The target is a lipid-binding hydrolase from Mucilaginibacter.

Target sequence: MKNLKMTALLAFSILIITSCTKESPVCCALPYSPYISADKNGDNWHAVAAGLSISNDSLAIRGAQTEEQLIMRIKFNGTGHYDLQNKATFFTTVGQDVVTSEYGTDATAVNSLDITEYNAADNIIVGTYNLSLKKDSHYPNEAYPVSMKFVNGKFSVKLPK

Starting minibinder: MLKIVFGVSREEFLAELRRRHPEATEVGHAGPPNDPDSFVLVRPPDESAIESYREIAKKYSNQ

In silico complex, binder last:
């Protein structure tokens, strides 16, 4: 019984792996889950990721936490480099809806995104980003930092239909 | 002041918002009206208007 259980568990594991590689390689990988992450002001940061259309056929790549929102806007044109000057916003909220601080791009620093992979069949993009944002002067509350930097940014989202 | 409104039928929400608050402005939006991750950014004129904006948003919620 003990050896049969161990053999069955091992065989089951092997069969799952080999079944995933037979006809559907995607079934051997983890299910697709969008993600967005970075080192934000020195701390690990990640959020619920989404790709959203906007009114001029542009794409919003959004990262959402309970009281934090990051929005990066690009005109999607496949893999490559995208300038995010005036195209990235980070804001904090209270009650998940009233903005308590807002950050825009610092024109003196690099704000950019790269799409490193585009899976056209599944409408999935994968990329990296780096942001140096500064707090809008209309939000003087010193509880919120004057700068917001996203380093080693990574994301994957589905393109909106 | 800036307010985020998630998951609404954007055109209906903005039409009612402007009817009750003629000065209301949309600052931006993303996503289609049926997407729960969609949002509209609006600018209430002061804190006293926030609850009215919330009530309207609830009425036109897609969720």
């Amino acid at each position: 019984m003990k050896n049969l259980k161990m053999t069955a568990l091992l065989a089951f594991s092997i069969l799952i792996i080999t079944s995933c590689t037979k006809e559907s390689p995607v079934c051997c990988a983890l299910p697709y889950s969008p993600y967005i992450s970075a080192d934000k002001n020195g701390d690990n940061w990640h959020a619920v990721a989404a790709g959203l259309s906007i009114s001029n056929d542009s794409l919003a790549i959004r990262g959402a936490q309970t009281e934090e929102q990051l929005i990066m806007r690009i005109k999607f044109n496949g893999t490559g480099h995208y300038d995010l000057q005036n195209k990235a916003t980070f804001f904090t909220t209270v009650g998940q809806d009233v903005v308590t601080s807002e950050y825009g791009t610092d024109a003196t620093a690099v704000n950019s995104l790269d799409i490193t992979e585009y899976n056209a069949a599944d409408n999935i993009i994968v990329g990296t980003y780096n942001l140096s944002l500064k707090k809008d002067s209309h939000y003087p509350n010193e509880a919120y930092p004057v700068s917001m930097k996203f380093v080693n940014g990574k994301f994957s989202v589905k393109l909106p239909k | 002041m800036l307010k985020i409104v998630f998951g609404v039928s954007r055109e209906e929400f903005l039409a009612e918002l402007r009817r009750r608050h003629p000065e209301a402005t949309e600052v931006g939006h993303a996503g289609p009206p049926n997407d729960p991750d969609s949002f509209v950014l609006v600018r209430p004129p002061d804190e006293s208007a926030i609850e009215s904006y919330r009530e309207i948003a609830k009425k036109y919620s897609n969720q």

All structures here, and all verdicts on whether a change helped, hurt or preserved binding, came from computation rather than measurement.

The first variant made the replacements H29->A + G31->K + D37->E in the binder. H29 had grazed the target's I54, G31 had shared a backbone hydrogen bond with its S53, and D37 had rested on its A50 while holding its R62 by a salt bridge and a hydrogen bond. The variant was predicted to bind more weakly. It had no reliable placement on the target, and with three contact sites altered, no single replacement could be blamed.

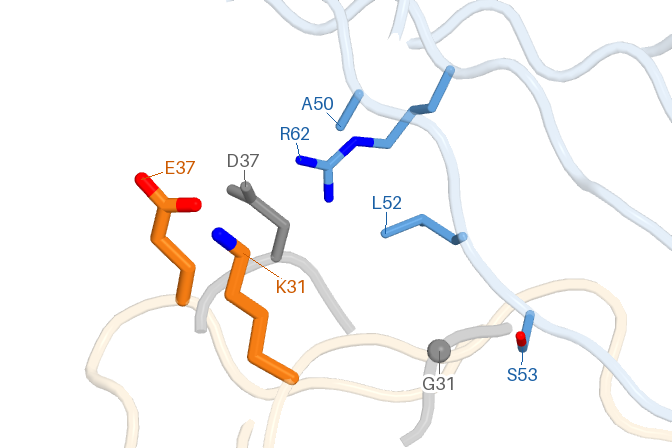
D37->E and G31->K near target A50, L52, S53 and R62, with old side chains gray, new ones orange and target residues blue. The close-ups each come from a single predicted structure, whose polar contacts are dashed; a bond that most other predictions lack is treated as absent in the text.

F6->Y + G31->A, also made from the starting design, changed a ring that lay against target Q69 and the glycine bonded to target S53. The predicted effect was negative, and the binding mode became uncertain. Glycine allows backbone angles that other residues resist, so even alanine may have strained the loop, though the tyrosine could also have been responsible.

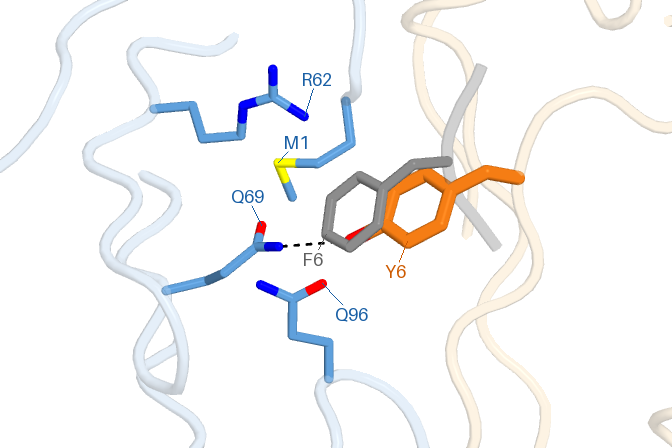
F6->Y with target M1, R62, Q69 and Q96.

In F6->H + I50->T, the ring on target Q69 was replaced along with an isoleucine in the binder's second helix that touched target V98. This variant was inferior by the score and yielded no trustworthy complex. Both new side chains were more polar, which may have cost hydrophobic packing.

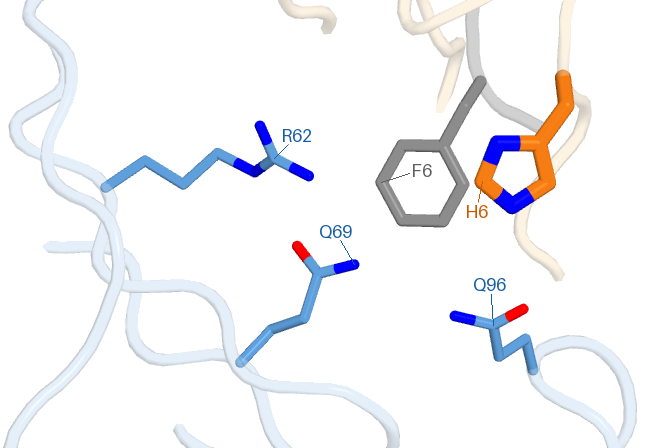
F6->H with target R62, Q69 and Q96.

I50->L revisited the contact with target V98 on its own. It was predicted to boost binding and became the working design. L50 still lay on V98, and binder F6 gained a contact with target Q96, while binder M1, K3 and F39 lost packing against target V98, D97 and L52, respectively. Those contacts did not explain the gain, though leucine generally suits a helix better than isoleucine and is similarly hydrophobic.

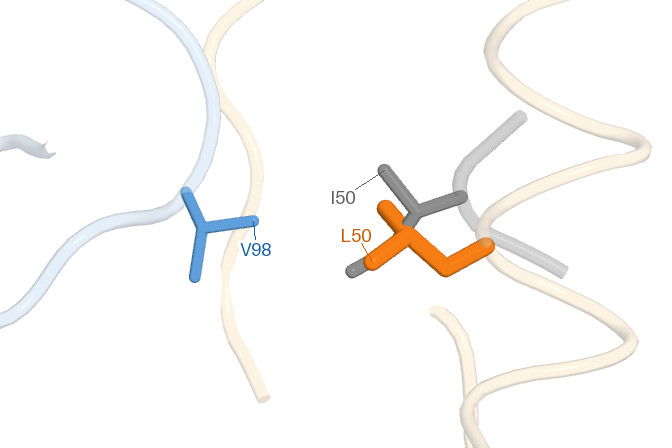
I50->L beside target V98.

P32->E replaced a loop proline that only brushed target S53. Predicted binding stayed about the same, and the replacement was not kept. The glutamate formed a hydrogen bond to S53, and binder F39 returned to target L52. A surface hydrogen bond competes with water, which may be why it added so little.

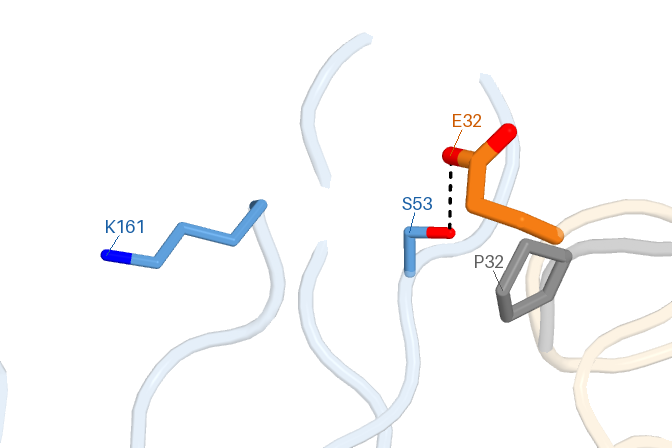
P32->E with target S53 and K161.

L2->M + K3->A + L41->P altered two strands of the binder. L2 had packed against target V99 and hydrogen-bonded to its backbone, K3 had formed a salt bridge with target D97, and L41 had touched target F91. The variant was expected to be a much weaker binder, and no convincing complex emerged. Proline lacks the amide hydrogen used in strand pairing and may have disrupted the sheet, while alanine could not sustain the salt bridge.

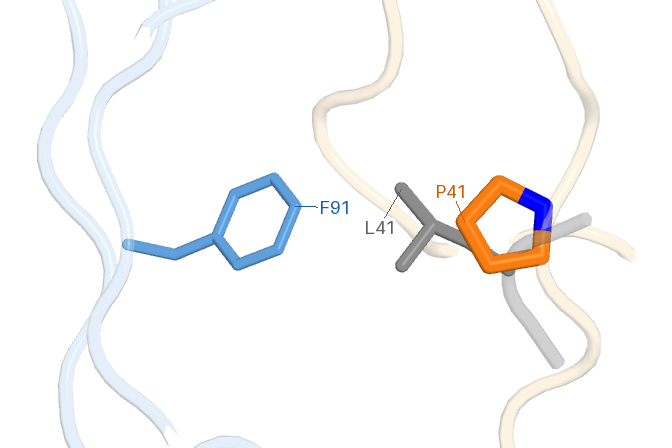
L41->P near target F91, with the variant laid onto the earlier design's pose.

The variant L2->I + G31->E + F39->M changed the residues that met target V99, S53 and I71, respectively. Its predicted effect was strongly negative, and its position on the target was left in doubt. Losing the flexible glycine or the broad aromatic ring were both plausible causes, but the variant could not separate them.

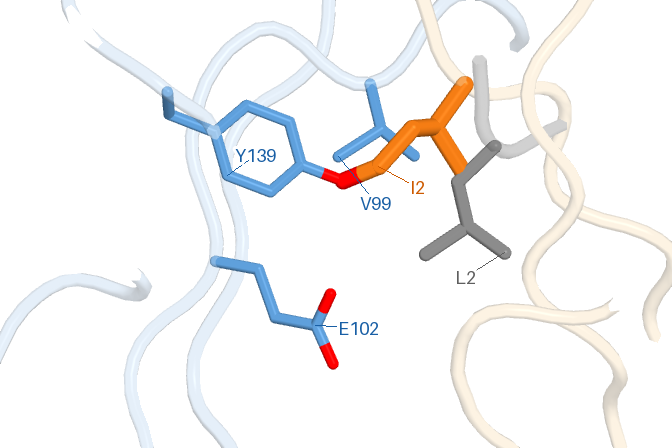
L2->I with target V99, E102 and Y139.

Next came P32->E + D37->N + P44->V. P32 had skimmed target S53, D37 had packed and formed a salt bridge with target R62, and P44 had no lasting target contact. The combination was superior by the score, and all three replacements entered the working design. E32 hydrogen-bonded to S53, while N37 hydrogen-bonded to R62 and lay against target A50. Binder M1 and F39 regained target V98 and L52. Evidently a neutral partner could serve R62. Since P32->E alone had changed little, the gain probably involved one or both of the other replacements.

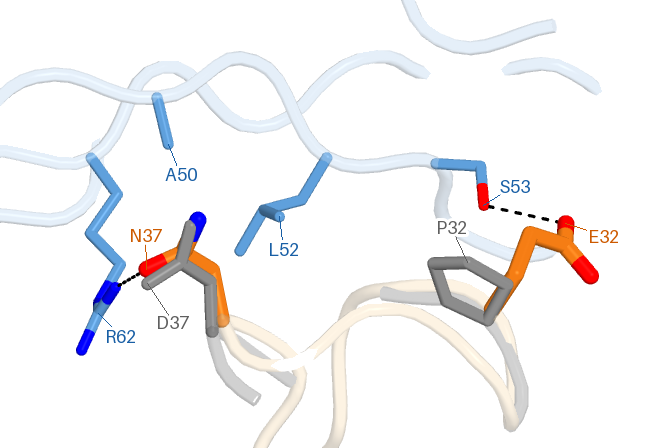
D37->N and P32->E with target A50, L52, S53 and R62.

A30->I + N37->R + R54->N replaced the alanine on target L52, the asparagine at target A50 and R62, and the arginine that formed a salt bridge with target D97. This was predicted to diminish binding sharply, and the binder found no dependable position. Isoleucine added bulk, the new arginine brought a positive charge toward the target's R62, and asparagine removed the charge facing D97; any of these could have contributed.

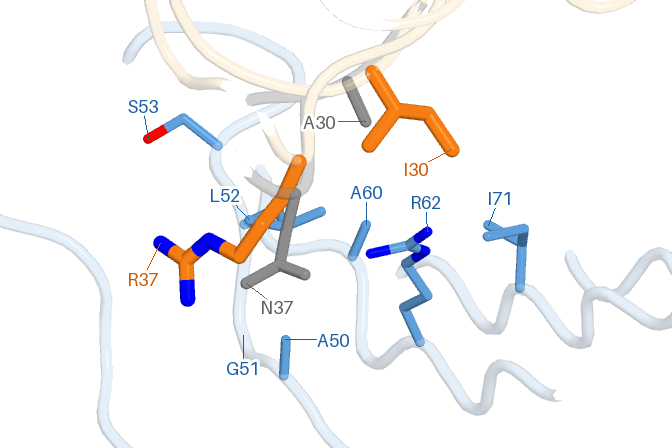
A30->I and N37->R with target A50, G51, L52, S53, A60, R62 and I71.

D35->E lengthened an acidic loop residue that lightly touched target G51 and L52. The result was expected to be a weaker binder. E35 made only glancing contact with target L52, S53 and P160, and binder I4 picked up target Q69. The longer side chain found no firm partner, but the contacts offered no clear reason for the decline.

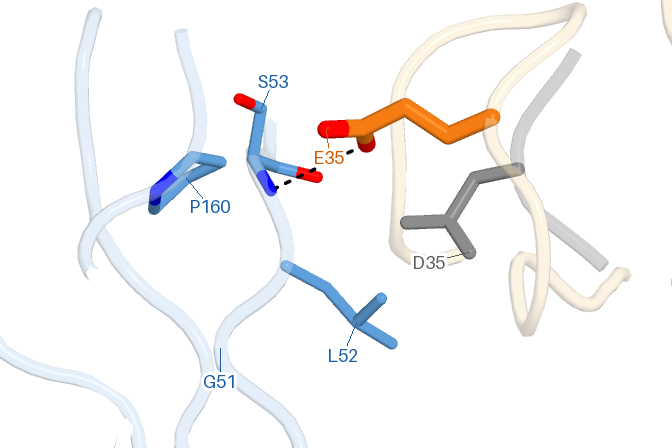
D35->E with target G51, L52, S53 and P160.

F6->M + A30->L changed the residues resting on target Q69 and L52. The predicted effect was negative. M6 had no stable contact, whereas L30 reached target L52, R62 and I71, and the binder shifted. Its K3 took over from L2 at the backbone and side chain of target V99 and formed a salt bridge with target E102, while its M1 left target V98. The leucine may have crowded a patch already covered by binder F39, or the lost ring may have mattered more.

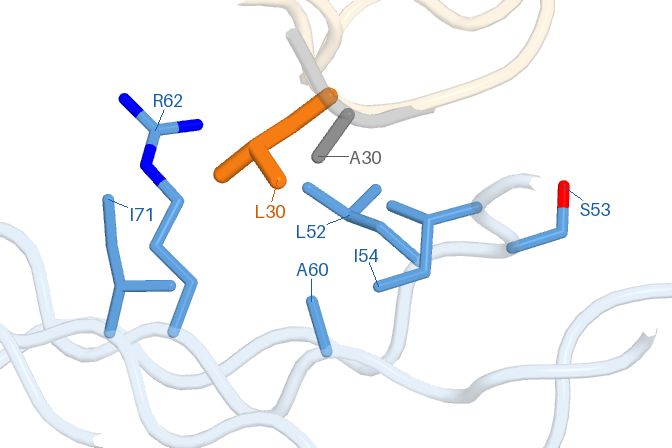
A30->L with target L52, S53, I54, A60, R62 and I71.

The same contacts with target Q69 and L52 were changed by F6->H + A30->S. This variant was far inferior by the score, with no credible binding mode. A hydroxyl is a poor match for a leucine side chain, which may have counted against serine, but the histidine's share could not be separated out.

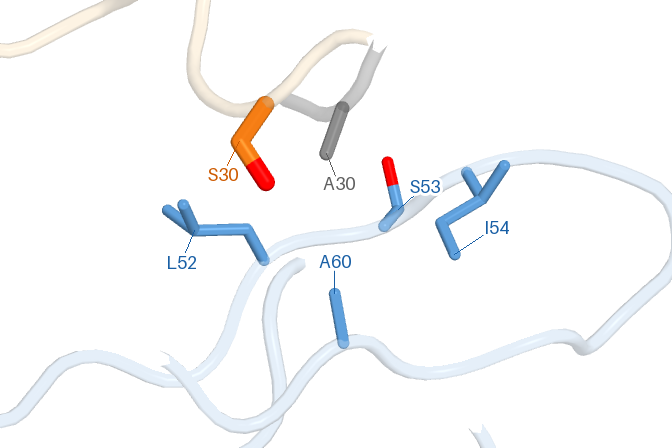
A30->S with target L52, S53, I54 and A60.

R54->K swapped one basic residue for another at the salt bridge with target D97. It was predicted to diminish binding greatly. Lysine still formed the bridge, so the contacts alone did not account for the drop. Arginine's longer reach and flat guanidinium group, which can give two hydrogen bonds to a carboxylate, may have mattered beyond its charge.

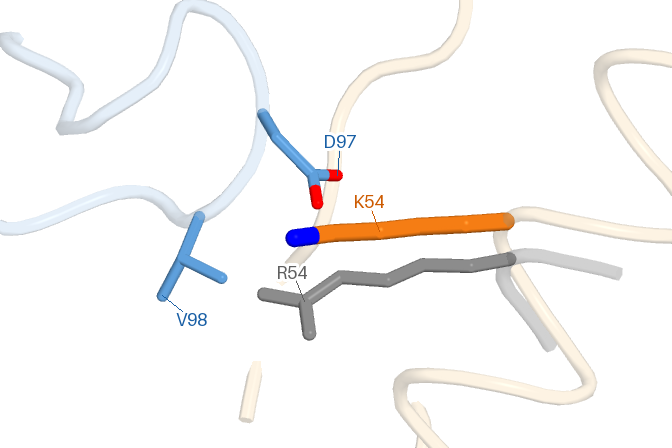
R54->K with target D97 and V98.

D35->G removed the side chain that grazed target G51 and L52. The predicted effect was essentially neutral, and the working design stayed as it was. G35 made no persistent contact, binder I4 gained target Q69, and binder N37 left target A50. The aspartate apparently contributed little, even though lengthening it had been unfavorable.

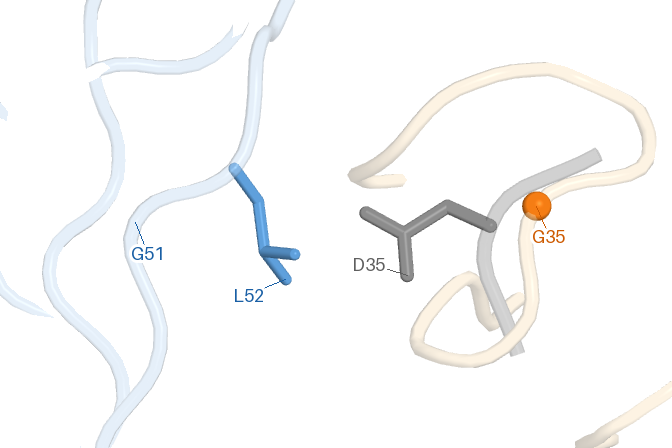
D35->G with target G51 and L52.

G31->N changed only the glycine whose backbone bonded to target S53. This variant was expected to be a far weaker binder. N31 lost the bond and hardly reached S53. Binder E32 bonded to the S53 backbone instead, N37 leaned on target R62, and F39 moved from target L52 to F91. A side chain at position 31 probably prevented the close backbone approach, which would also fit the earlier variants carrying lysine, alanine or glutamate there.

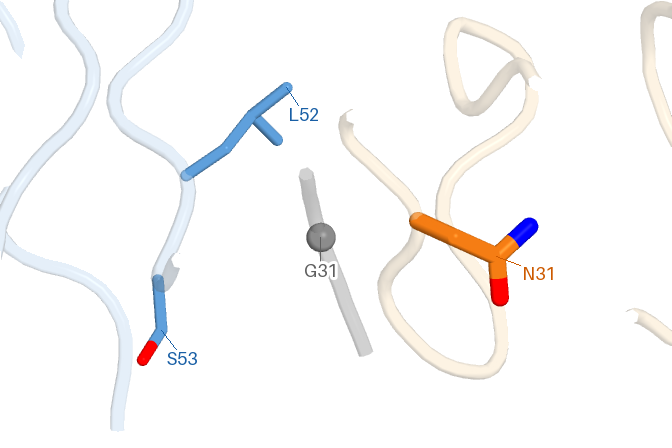
G31->N with target L52 and S53.

F39->Y + L41->A altered the ring that covered target L52, R62 and I71 and a leucine that now only brushed target V99. The predicted effect was large and negative. Y39 kept L52 and I71 but lost R62, A41 had no steady partner, and binder I4 traded target D97 for V99. The added hydroxyl may have fitted poorly in this largely hydrophobic patch, although the alanine could not be cleared.

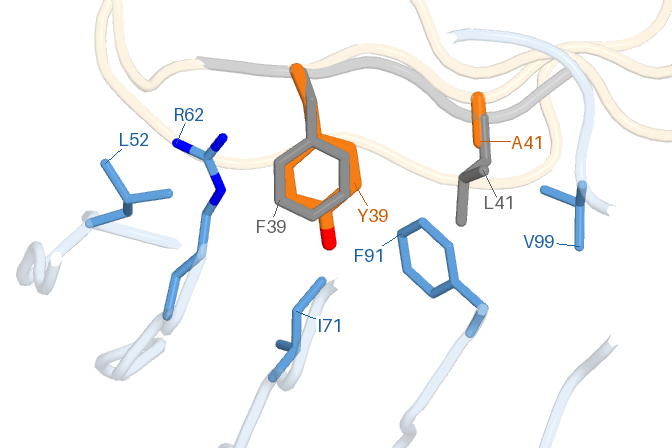
F39->Y and L41->A with target L52, R62, I71, F91 and V99.

S9->N + L41->S replaced a loop serine with no regular target contact and the leucine that skimmed target V99. The pair was predicted to boost binding substantially and became the working design. Neither new residue held a target contact. Instead, binder K3 displaced L2 as the backbone and packing partner of target V99 and formed a salt bridge with target E102, while binder M1 left target V98. The first strand had apparently slid by one residue, perhaps helped by a smaller side chain at position 41. However, the same exchange had accompanied the inferior F6->M + A30->L, so it was no guarantee of a gain, and neither replacement could be credited alone.

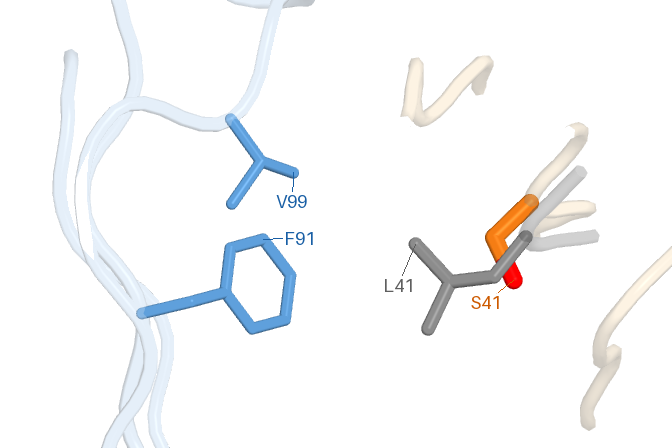
L41->S with target F91 and V99.

R54->N, made by itself, took away the arginine paired with target D97. It was much inferior by the score, and the complex could no longer be modelled with confidence. Together with the lysine result, this suggested that D97 called for both the charge and the shape of arginine.

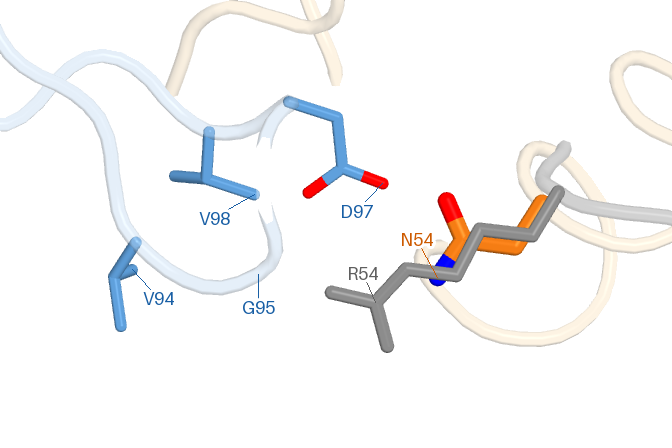
R54->N near target V94, G95, D97 and V98, with the variant laid onto the earlier design's pose.

The best design overall carried S9->N + P32->E + D37->N + L41->S + P44->V + I50->L. It was expected to be a far stronger binder than the starting design, and its interface was modelled with confidence.

Final minibinder: MLKIVFGVNREEFLAELRRRHPEATEVGHAGEPNDPNSFVSVRVPDESALESYREIAKKYSNQ

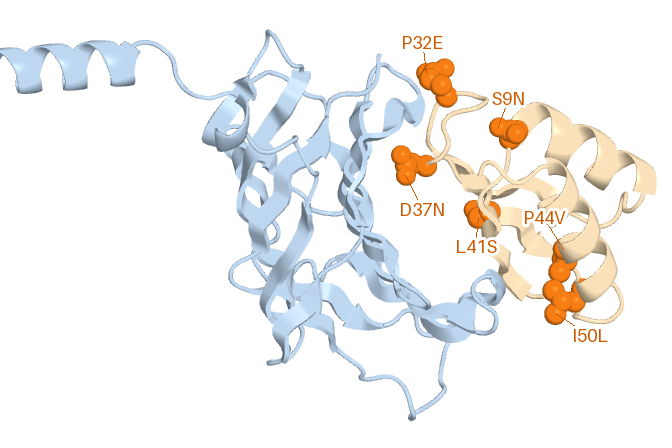
The whole final complex, with the target pale blue, the binder pale orange and the side chains that differ from the start as orange spheres.

Against this target, the predictions favored a binder strand paired along D97 to V99. In the final design, binder K3 and V5 supplied the backbone hydrogen bonds to target V99 and D97, with K3 also reaching target E102. Binder I4, V5 and F6 packed against the surface formed by target F91, D97 and V98. From the binder's helix, the preferred partners were leucine at position 50 for target V98 and arginine at position 54 for target D97.

At the neighboring patch, the predictions favored glycine at binder position 31 for the backbone bond to target S53, a small nonpolar residue at 30 against target L52, and phenylalanine at 39 across target L52, R62 and I71. Polar E32 and N37 suited target S53 and R62, and position 41 did not need a large hydrophobic side chain. The clearest things to avoid were a side chain at 31, lysine or asparagine at 54, and glutamate at 35. Replacing F6, A30 or F39, or putting proline at 41, also accompanied weaker predicted binding, though only in combination with other replacements.